# A nanobody against an AAA-ATPase-like domain

The surface covered by this nanobody (VHH) consisted of a stretch of β-strands, with neighbouring helices and loop residues, on an AAA-ATPase-like domain-containing protein from the Rickettsiales endosymbiont of Peranema trichophorum. All structures and outcomes were computed predictions of the interface, untested by experiment.

Target sequence: MSFVYDDIVDDWFSEAISIESYDSFVRSLVDGDMEKFEMYITSYIMQSGSYFDFNKNTPEQVFHVFILGLVVGLRGEYYIRSNQESGLGRFDVVMLPKQSGRAGILLEFKATDDPKKLKAKAKEGLKQVKDKQYLELFKQNGVKEVVAIGLAFSGKQMSLMSEKVLLEHK

Starting nanobody: EVKLVESGGGLVQPGGSLRLSCAASGSTISDMAIGWYRQTPGKQRDLVADIFGEGVTLYGDSVKGRFTISRDNTKNTVYLQMNSLKPEDTAVYYCYGDDVRSGSYWGQGTQVTVSS

Computed backbone of the complex, before any changes:
């Protein structure tokens, strides 16, 4: 992850994203309205062409930086952690709520050069994020419910699959 | 540039204790998720303990209840208190840090050996 991407995200967020649009986007995620959440991300991809070069060859890392830039405004309400794992090929975002009673959020990102595979890749990401140790992070920190989200990108197109995971306490 | 330097490893008898330290420079640890991984020869690195935010922690199953991770923001240092050590805890322990905006960092490792 280069220093240049951090600067681009800061400039992009301050100049391109309206506060009213962003509040609605944030609420869709917090409320679990995945149709609206997907619609807002799609709109932001279309608005962000001058800051990000979204095409079918764009590395997953670029989409990861893009999504991090969108959710970083929630650091007041969530502890946000990203796992950049070189050599393992996956990037995920963990959002652990600061307030009790809220669901945790897990996002896994996939890229493909074939838009016809978007749904399959989103489903693959959803399965993979559920297999990671981050469900245990939520469990050990008192979270009872997690929204797991698989996101797939091909250029400016995307697909989203999600599932609510209930964490058991015994 | 962020650097992580481990210390406190060594030889200890079963049932004993050690305290590992990870000193960070080039960034403030309060902005980072910092933790410990361990590795035995021929195996992948396993999570031992992780801390971020205001005391959010994660422990590996084999160390939960015996190890405690903590941090001291005034010393820019993370600690791993290891109690009730077992021969199975023998490994190289690596400090690992992750800053959402600047990436991830590994220390050089410190050897812990638990043997009678």
């Amino acid at each position: 992850m280069s220093f240049v991407y951090d600067d681009i995200v800061d400039d992009w967020f301050s100049e391109a994203i309206s506060i009213e649009s962003y509040d609605s986007f944030v609420r869709s995620l917090v409320d679990g309205d995945m149709e609206k959440f997907e619609m807002y991300i799609t709109s932001y991809i279309m608005q962000s062409g001058s800051y990000f070069d979204f095409n079918k060859n764009t590395p997953e890392q670029v989409f990861h930086v893009f999504i991090l830039g969108l959710v970083v405004g929630l650091r007041g309400e969530y502890y946000i952690r990203s796992n950049q794992e070189s050599g393992l090929g996956r990037f995920d975002v963990v959002m652990l709520p600061k307030q009790s009673g809220r669901a945790g959020i897990l996002l896994e990102f996939k890229a493909t050069d074939d838009p016809k595979k978007l749904k399959a890749k989103a489903k693959e990401g959803l399965k993979q994020v559920k297999d990671k140790q981050y469900l245990e992070l939520f469990k050990q920190n008192g979270v009872k419910e997690v929204v797991a989200i698989g996101l797939a990108f091909s250029g400016k197109q995307m697909s989203l699959m999600s599932e609510k995971v209930l964490l058991e306490h015994k | 540039e962020v650097k992580l330097v481990e210390s406190g490893g060594g030889l200890v008898q079963p049932g004993g204790s050690l305290r590992l330290s990870c000193a960070a420079s080039g960034s403030t640890i309060s902005d980072m998720a910092i933790g410990w991984y361990r590795q035995t020869p021929g195996k992948q690195r396993d999570l031992v303990a992780d801390i971020f935010g205001e005391g959010v922690t994660l422990y590996g199953d084999s160390v939960k209840g015996r190890f405690t991770i903590s941090r001291d923001n005034t010393k820019n240092t993370v600690y791993l208190q290891m109690n009730s050590l077992k021969p199975e805890d023998t490994a190289v322990y690596y400090c690992y840090g992750d800053d959402v905006r600047s990436g991830s960092y590994w220390g050089q490792g410190t050897q812990v050996t638990v043997s009678s």

Residues were numbered sequentially along each chain, without an antibody numbering scheme. At the start, the binder's CDR2 placed Phe52 against target Tyr79, Arg81 and Leu137, and paired Asp50 with the same arginine. In CDR3, Val100 rested on target Leu68 and Arg101 formed a salt bridge with target Asp10.

## CDR2 and CDR3 across the target face

Round 1 combined E54P in CDR2 with S104N in CDR3, and the modelled interface improved. Glu54 had only grazed target Tyr79, whereas the nonpolar proline ring lay against Tyr79 and Leu96. Ser104 had lacked a steady partner, and the longer asparagine hydrogen-bonded to target Gln84. The pose also shifted, so neither replacement could be credited alone. Both were kept in what became the current lead.

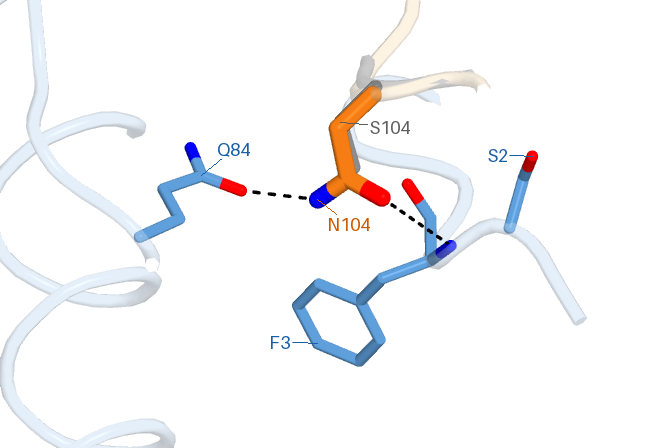
S104N near target Phe3 and Gln84, with the old binder laid onto the new pose, the old side chain gray, the new one orange and target residues blue. Throughout, dashed lines are the polar contacts of just the one model drawn; the discussion ignores those that don't recur across predictions.

In round 2, F52Y in CDR2 and G103D in CDR3 gave a large predicted loss. Phe52 had been seated on target Tyr79, Arg81 and Leu137, while Gly103 had skimmed Phe3 and Tyr5. The variant could not be placed reliably on the target, leaving no new contacts to interpret. A hydroxyl in a snug site or a charged side chain in place of glycine could have been responsible.

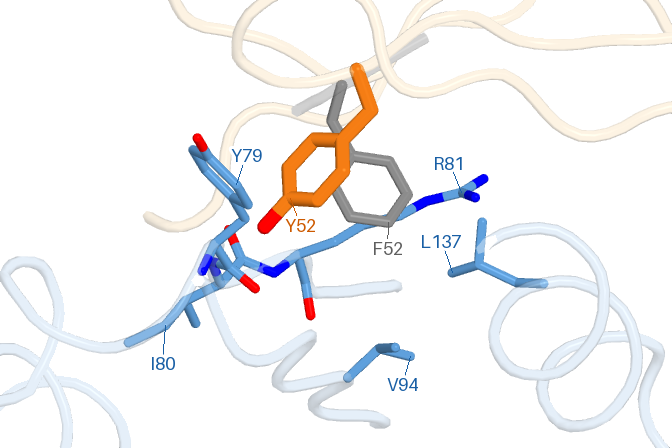
F52Y among target Tyr79, Ile80, Arg81, Val94 and Leu137.

Round 3 made two CDR3 replacements, V100L and S102F, and scored above the current lead. Valine had contacted target Val72, Arg75 and Ile80, and leucine retained the latter two. Ser102 had only brushed the target's N-terminal segment, whereas Phe102 settled against Asp6. The added nonpolar bulk may have filled the interface better, though the two contributions were not separated. Both were carried forward.

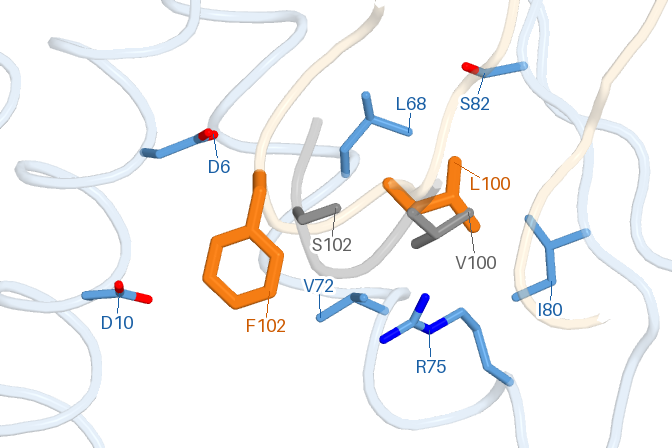
V100L and S102F with target Asp6, Leu68, Val72, Arg75 and Ile80.

## CDR2 on the strands and adjoining helix

The predicted effect of Y59W in round 4 was negative. Both residues hydrogen-bonded to target Gln133 through the backbone, so the larger ring brought no new contact. Nearby, binder Val56 lost its contact with target Tyr79, suggesting an indirect disturbance of CDR2.

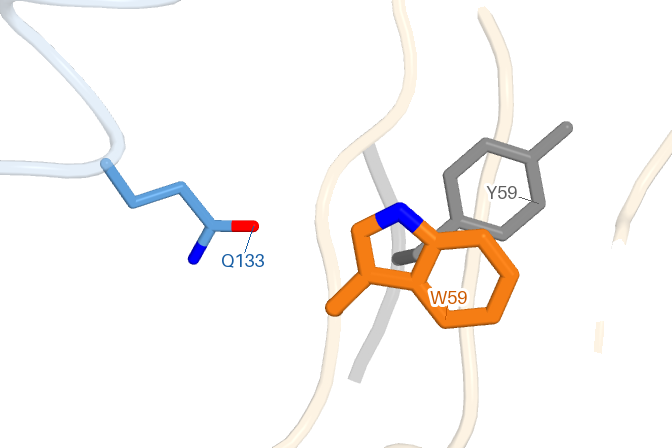
Y59W beside target Gln133.

With F52W in round 5, the modelled interface deteriorated sharply. Tryptophan kept phenylalanine's contacts with target Tyr79, Arg81 and Leu137, gave up Ile80 and reached Val94 and Leu96. The pose shifted, costing binder Asp50 its packing against target Arg81 and binder Asp98 its hydrogen bond to target Gln84. The indole was probably too large to fit without moving the nanobody.

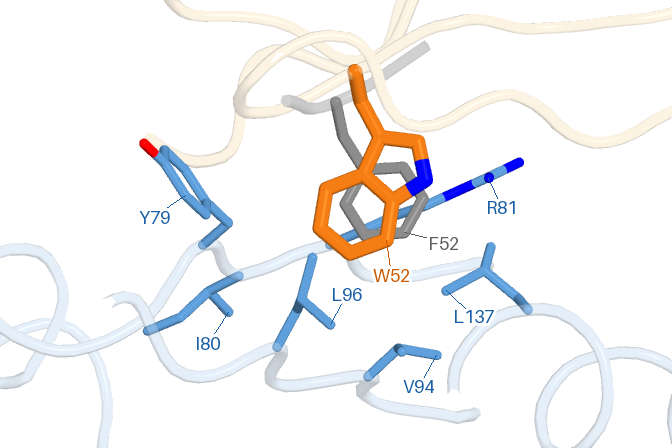
F52W with target Tyr79, Ile80, Arg81, Val94, Leu96 and Leu137.

Round 6 introduced V56S, and predicted binding was greatly reduced. Valine had covered a hydrophobic patch formed by target Tyr79, Leu96 and Leu137. Serine retained only Leu137 and added a hydrogen bond to target Asn141. That bond apparently did not repay the lost packing, perhaps because a hydroxyl can bond equally well to water.

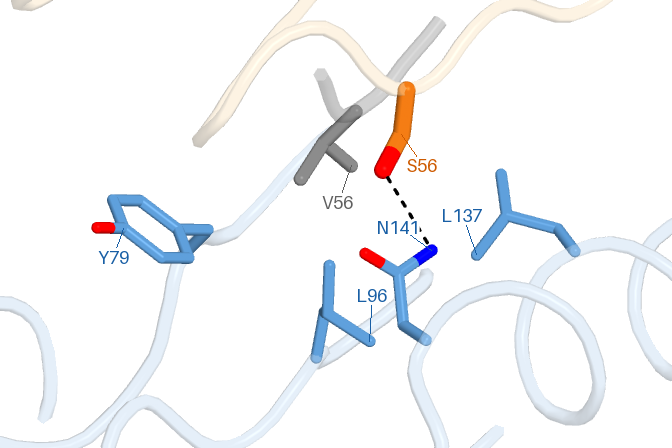
V56S facing target Tyr79, Leu96, Leu137 and Asn141.

F52L, in round 7, scored far below the current lead. Leucine still met target Tyr79 and Leu137 but no longer reached Ile80 or Arg81, and binder Leu58 also lost contact with that arginine. Together with the tryptophan result, this suggested that position 52 needed phenylalanine's size and flat shape as well as its hydrophobicity. The round 3 design remained the current lead.

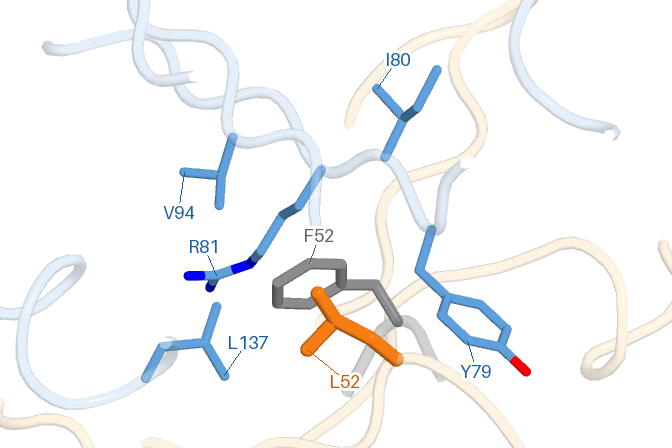
F52L amid target Tyr79, Ile80, Arg81, Val94 and Leu137.

## The helical surfaces beside CDR3 and CDR2

Round 8 brought R101L to CDR3, and predicted binding was improved. Arginine's salt bridge with target Asp10 gave way to leucine contacts with Val9, Val65 and Leu68, all nonpolar helix residues. Elsewhere in the loop, Asp98 gained a hydrogen bond to the backbone of target Ser82, Asp99 a salt bridge with target Arg75, and Leu100 a contact with target Leu68. Covering this hydrophobic patch, along with those neighbouring gains, seemed to outweigh the original charge pair. Leu101 joined the current lead.

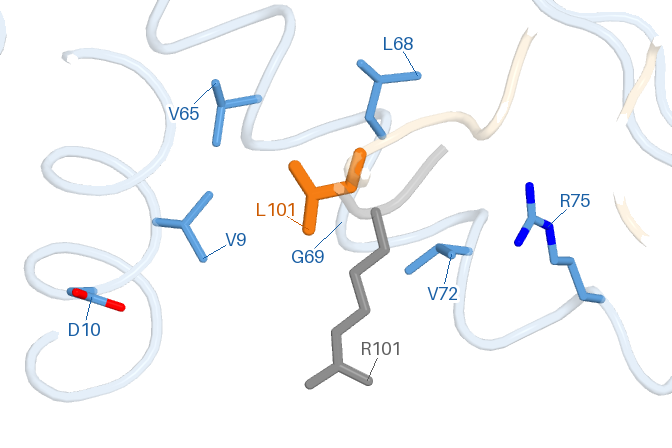
R101L with target Val9, Asp10, Val65, Leu68 and Arg75.

In round 9, the CDR2 replacement G55H produced a predicted loss. Glycine had hardly met target Asn141, and histidine formed a hydrogen bond with it. However, the binder's framework Tyr37 lost its bond to target Arg81, and Val56 came away from target Tyr79. Glycine may have allowed a loop shape that histidine tolerated less well.

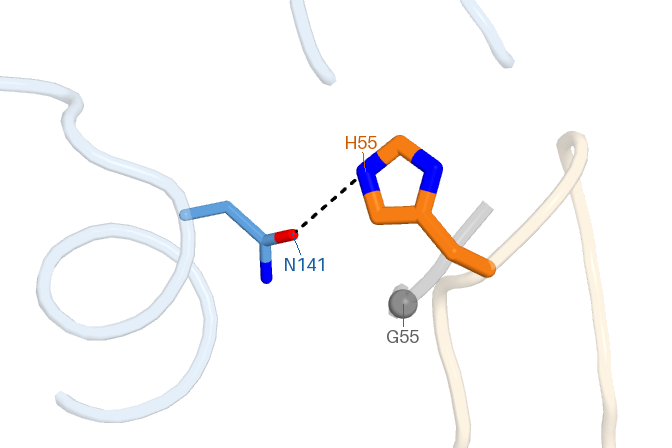
G55H next to target Asn141.

Round 10 paired Y59E in CDR2 with L100N in CDR3, and the predicted effect was strongly negative. Glu59 preserved the backbone hydrogen bond to target Gln133. Leu100 had nestled among target Leu68, Val72, Arg75 and Ile80, but the similarly sized, polar asparagine held only Arg75. An amide in this largely nonpolar site was a plausible cause, although the new charge at position 59 could also have contributed.

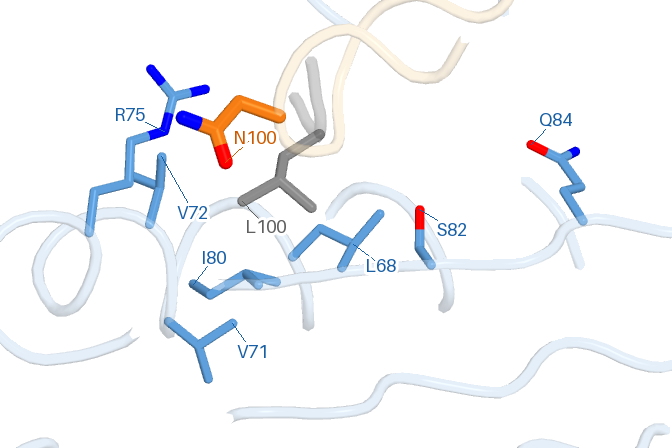
L100N among target Leu68, Val72, Arg75 and Ile80.

The modelled interface deteriorated greatly under round 11's CDR3 pair, L100S and L101W. Ser100 lost the leucine's packing and made only a glancing contact with target Ser82. Trp101 kept target Leu68 but not Val9 or Val65, and the salt bridge from binder Asp99 to target Arg75 disappeared. Extra bulk at one position apparently could not replace what was removed next door. The round 8 design stayed as the current lead.

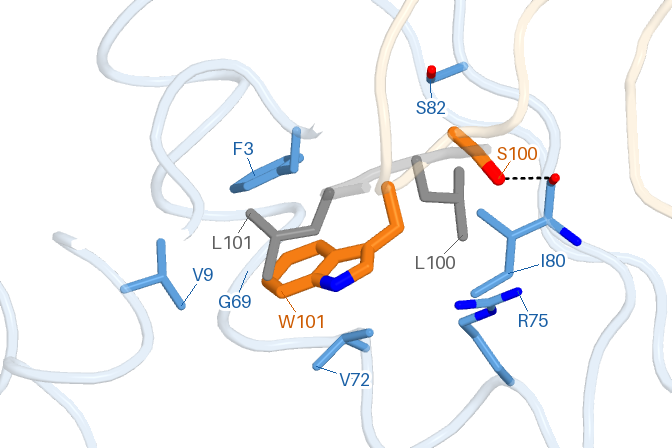
L100S and L101W with target Val9, Val72, Arg75, Ile80 and Ser82.

## The hydrophobic patches and their polar rims

Round 12 placed V56Y in CDR2 and scored below the current lead. Tyrosine maintained valine's contacts with target Tyr79, Leu96 and Leu137 and added a hydrogen bond to Asn141. Yet target Arg81 lost its packing with binder Ala33 and Asp50 and its hydrogen bond with Tyr37, which bonded to target Asn83 instead. The larger ring seemed to gain local contacts at the expense of those around the arginine.

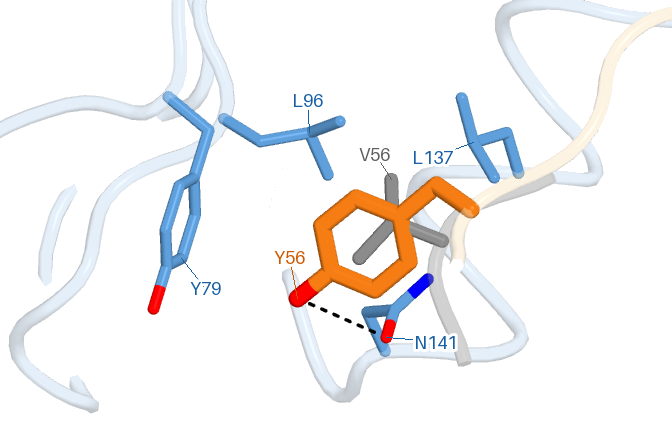
V56Y beside target Tyr79, Leu96, Leu137 and Asn141.

Round 13 shortened a side chain in each of CDR2 and CDR3 with V56A and L101G, and predicted binding was reduced. Ala56 kept target Leu137 but lost Tyr79 and Leu96. Gly101 gave up the leucine's hydrophobic patch and only skirted target Val72 and Arg75. Both replacements removed nonpolar packing, so either could have mattered. The contacts did not explain why this pair cost less than V56S alone.

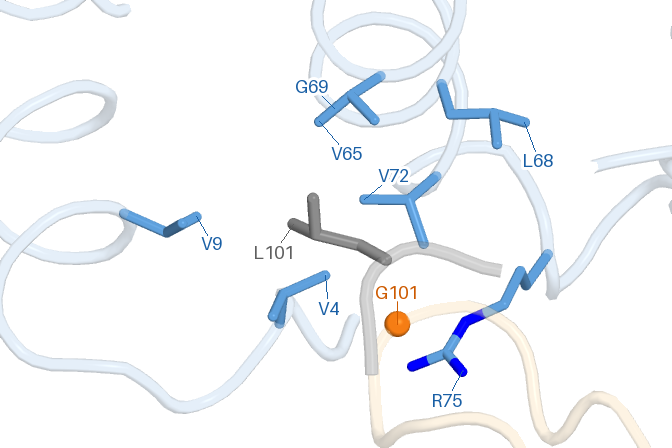
L101G with target Val9, Val65, Leu68, Val72 and Arg75.

In round 14, L101Y and the reversion N104S, both in CDR3, led to a predicted loss. Tyr101 lay against target Val72 in place of Val9, Val65 and Leu68, while Ser104 retained only a faint contact with Gln84, without the hydrogen bond. Binder Asp98 and Asp99 also lost the polar links gained in round 8. A poorly fitting ring and the missing bond to Gln84 were both possible causes.

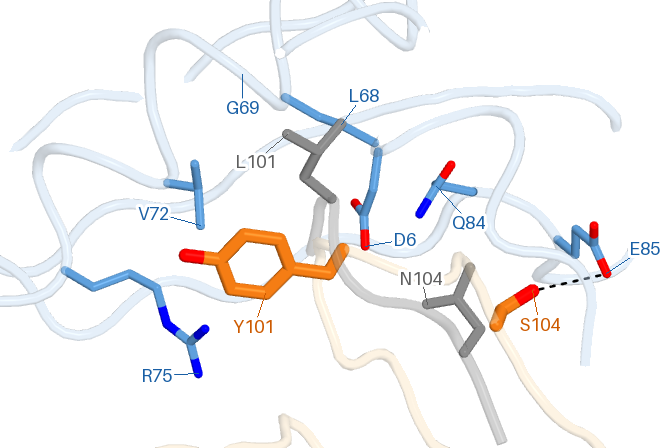
L101Y and N104S near target Leu68, Val72, Arg75 and Gln84.

Round 15 combined D31R in CDR1 with L58I in CDR2 and scored far below the current lead. Asp31 had scarcely contacted target Arg75, whereas Arg31 made a backbone hydrogen bond to it but brought two positive charges close together. Ile58 kept leucine's target partners, Arg81, Gln133, Tyr134 and Leu137, although binder Val56 lost target Tyr79 and Leu96. Charge repulsion, a disturbance of CDR2 by the β-branched isoleucine, or both could have explained the result.

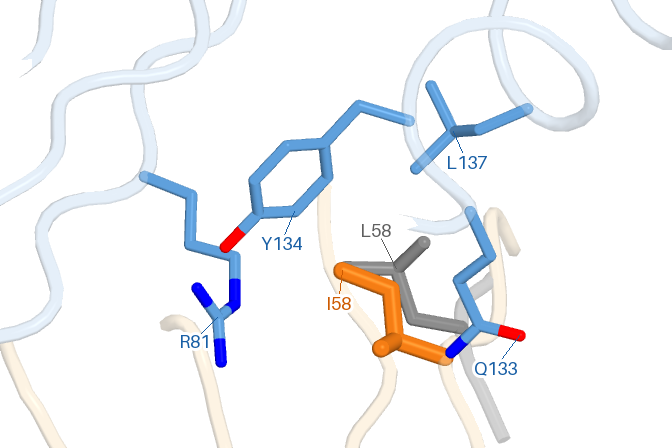
L58I against target Arg81, Gln133, Tyr134 and Leu137.

## The whole interface

The best design was the one from round 8, carrying E54P, V100L, R101L, S102F and N104 in place of the original serine. It scored far above the starting nanobody, and its interface was predicted with confidence.

Final nanobody: EVKLVESGGGLVQPGGSLRLSCAASGSTISDMAIGWYRQTPGKQRDLVADIFGPGVTLYGDSVKGRFTISRDNTKNTVYLQMNSLKPEDTAVYYCYGDDLLFGNYWGQGTQVTVSS

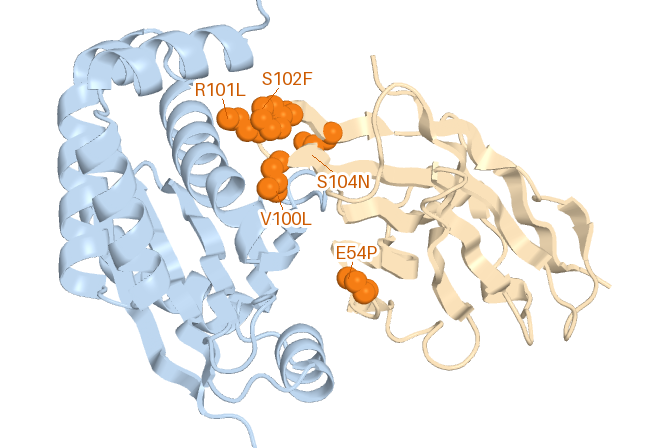
The whole final complex, with the target pale blue, the binder pale orange and side chains that differ from the start as orange spheres.

The predictions favored closely fitting nonpolar side chains in two groups. In CDR2, they favored phenylalanine at position 52, against target Tyr79, Ile80 and Arg81, and valine at 56, on target Tyr79, Leu96 and Leu137, with Pro54 and Leu58 alongside. In CDR3, they favored leucine at 101, on target Val9, Val65 and Leu68. Leucine also appeared to suit position 100, between target Leu68 and Ile80, although that position was only changed in pairs.

Polar contacts supported this packing in the preferred model. Binder Asp50 and Tyr37 held target Arg81, while binder Asp98, Asp99 and Asn104 engaged target Ser82, Arg75 and Gln84, respectively.

The predictions disfavored both larger and smaller residues at binder positions 52 and 56, histidine at 55 and tryptophan at 59. Paired replacements gave less certain warnings against polar residues at 100, glycine or aromatic rings at 101, and a positive charge near target Arg75. A new hydrogen bond to target Asn141 did not compensate for disturbing the hydrophobic packing or the contacts around Arg81.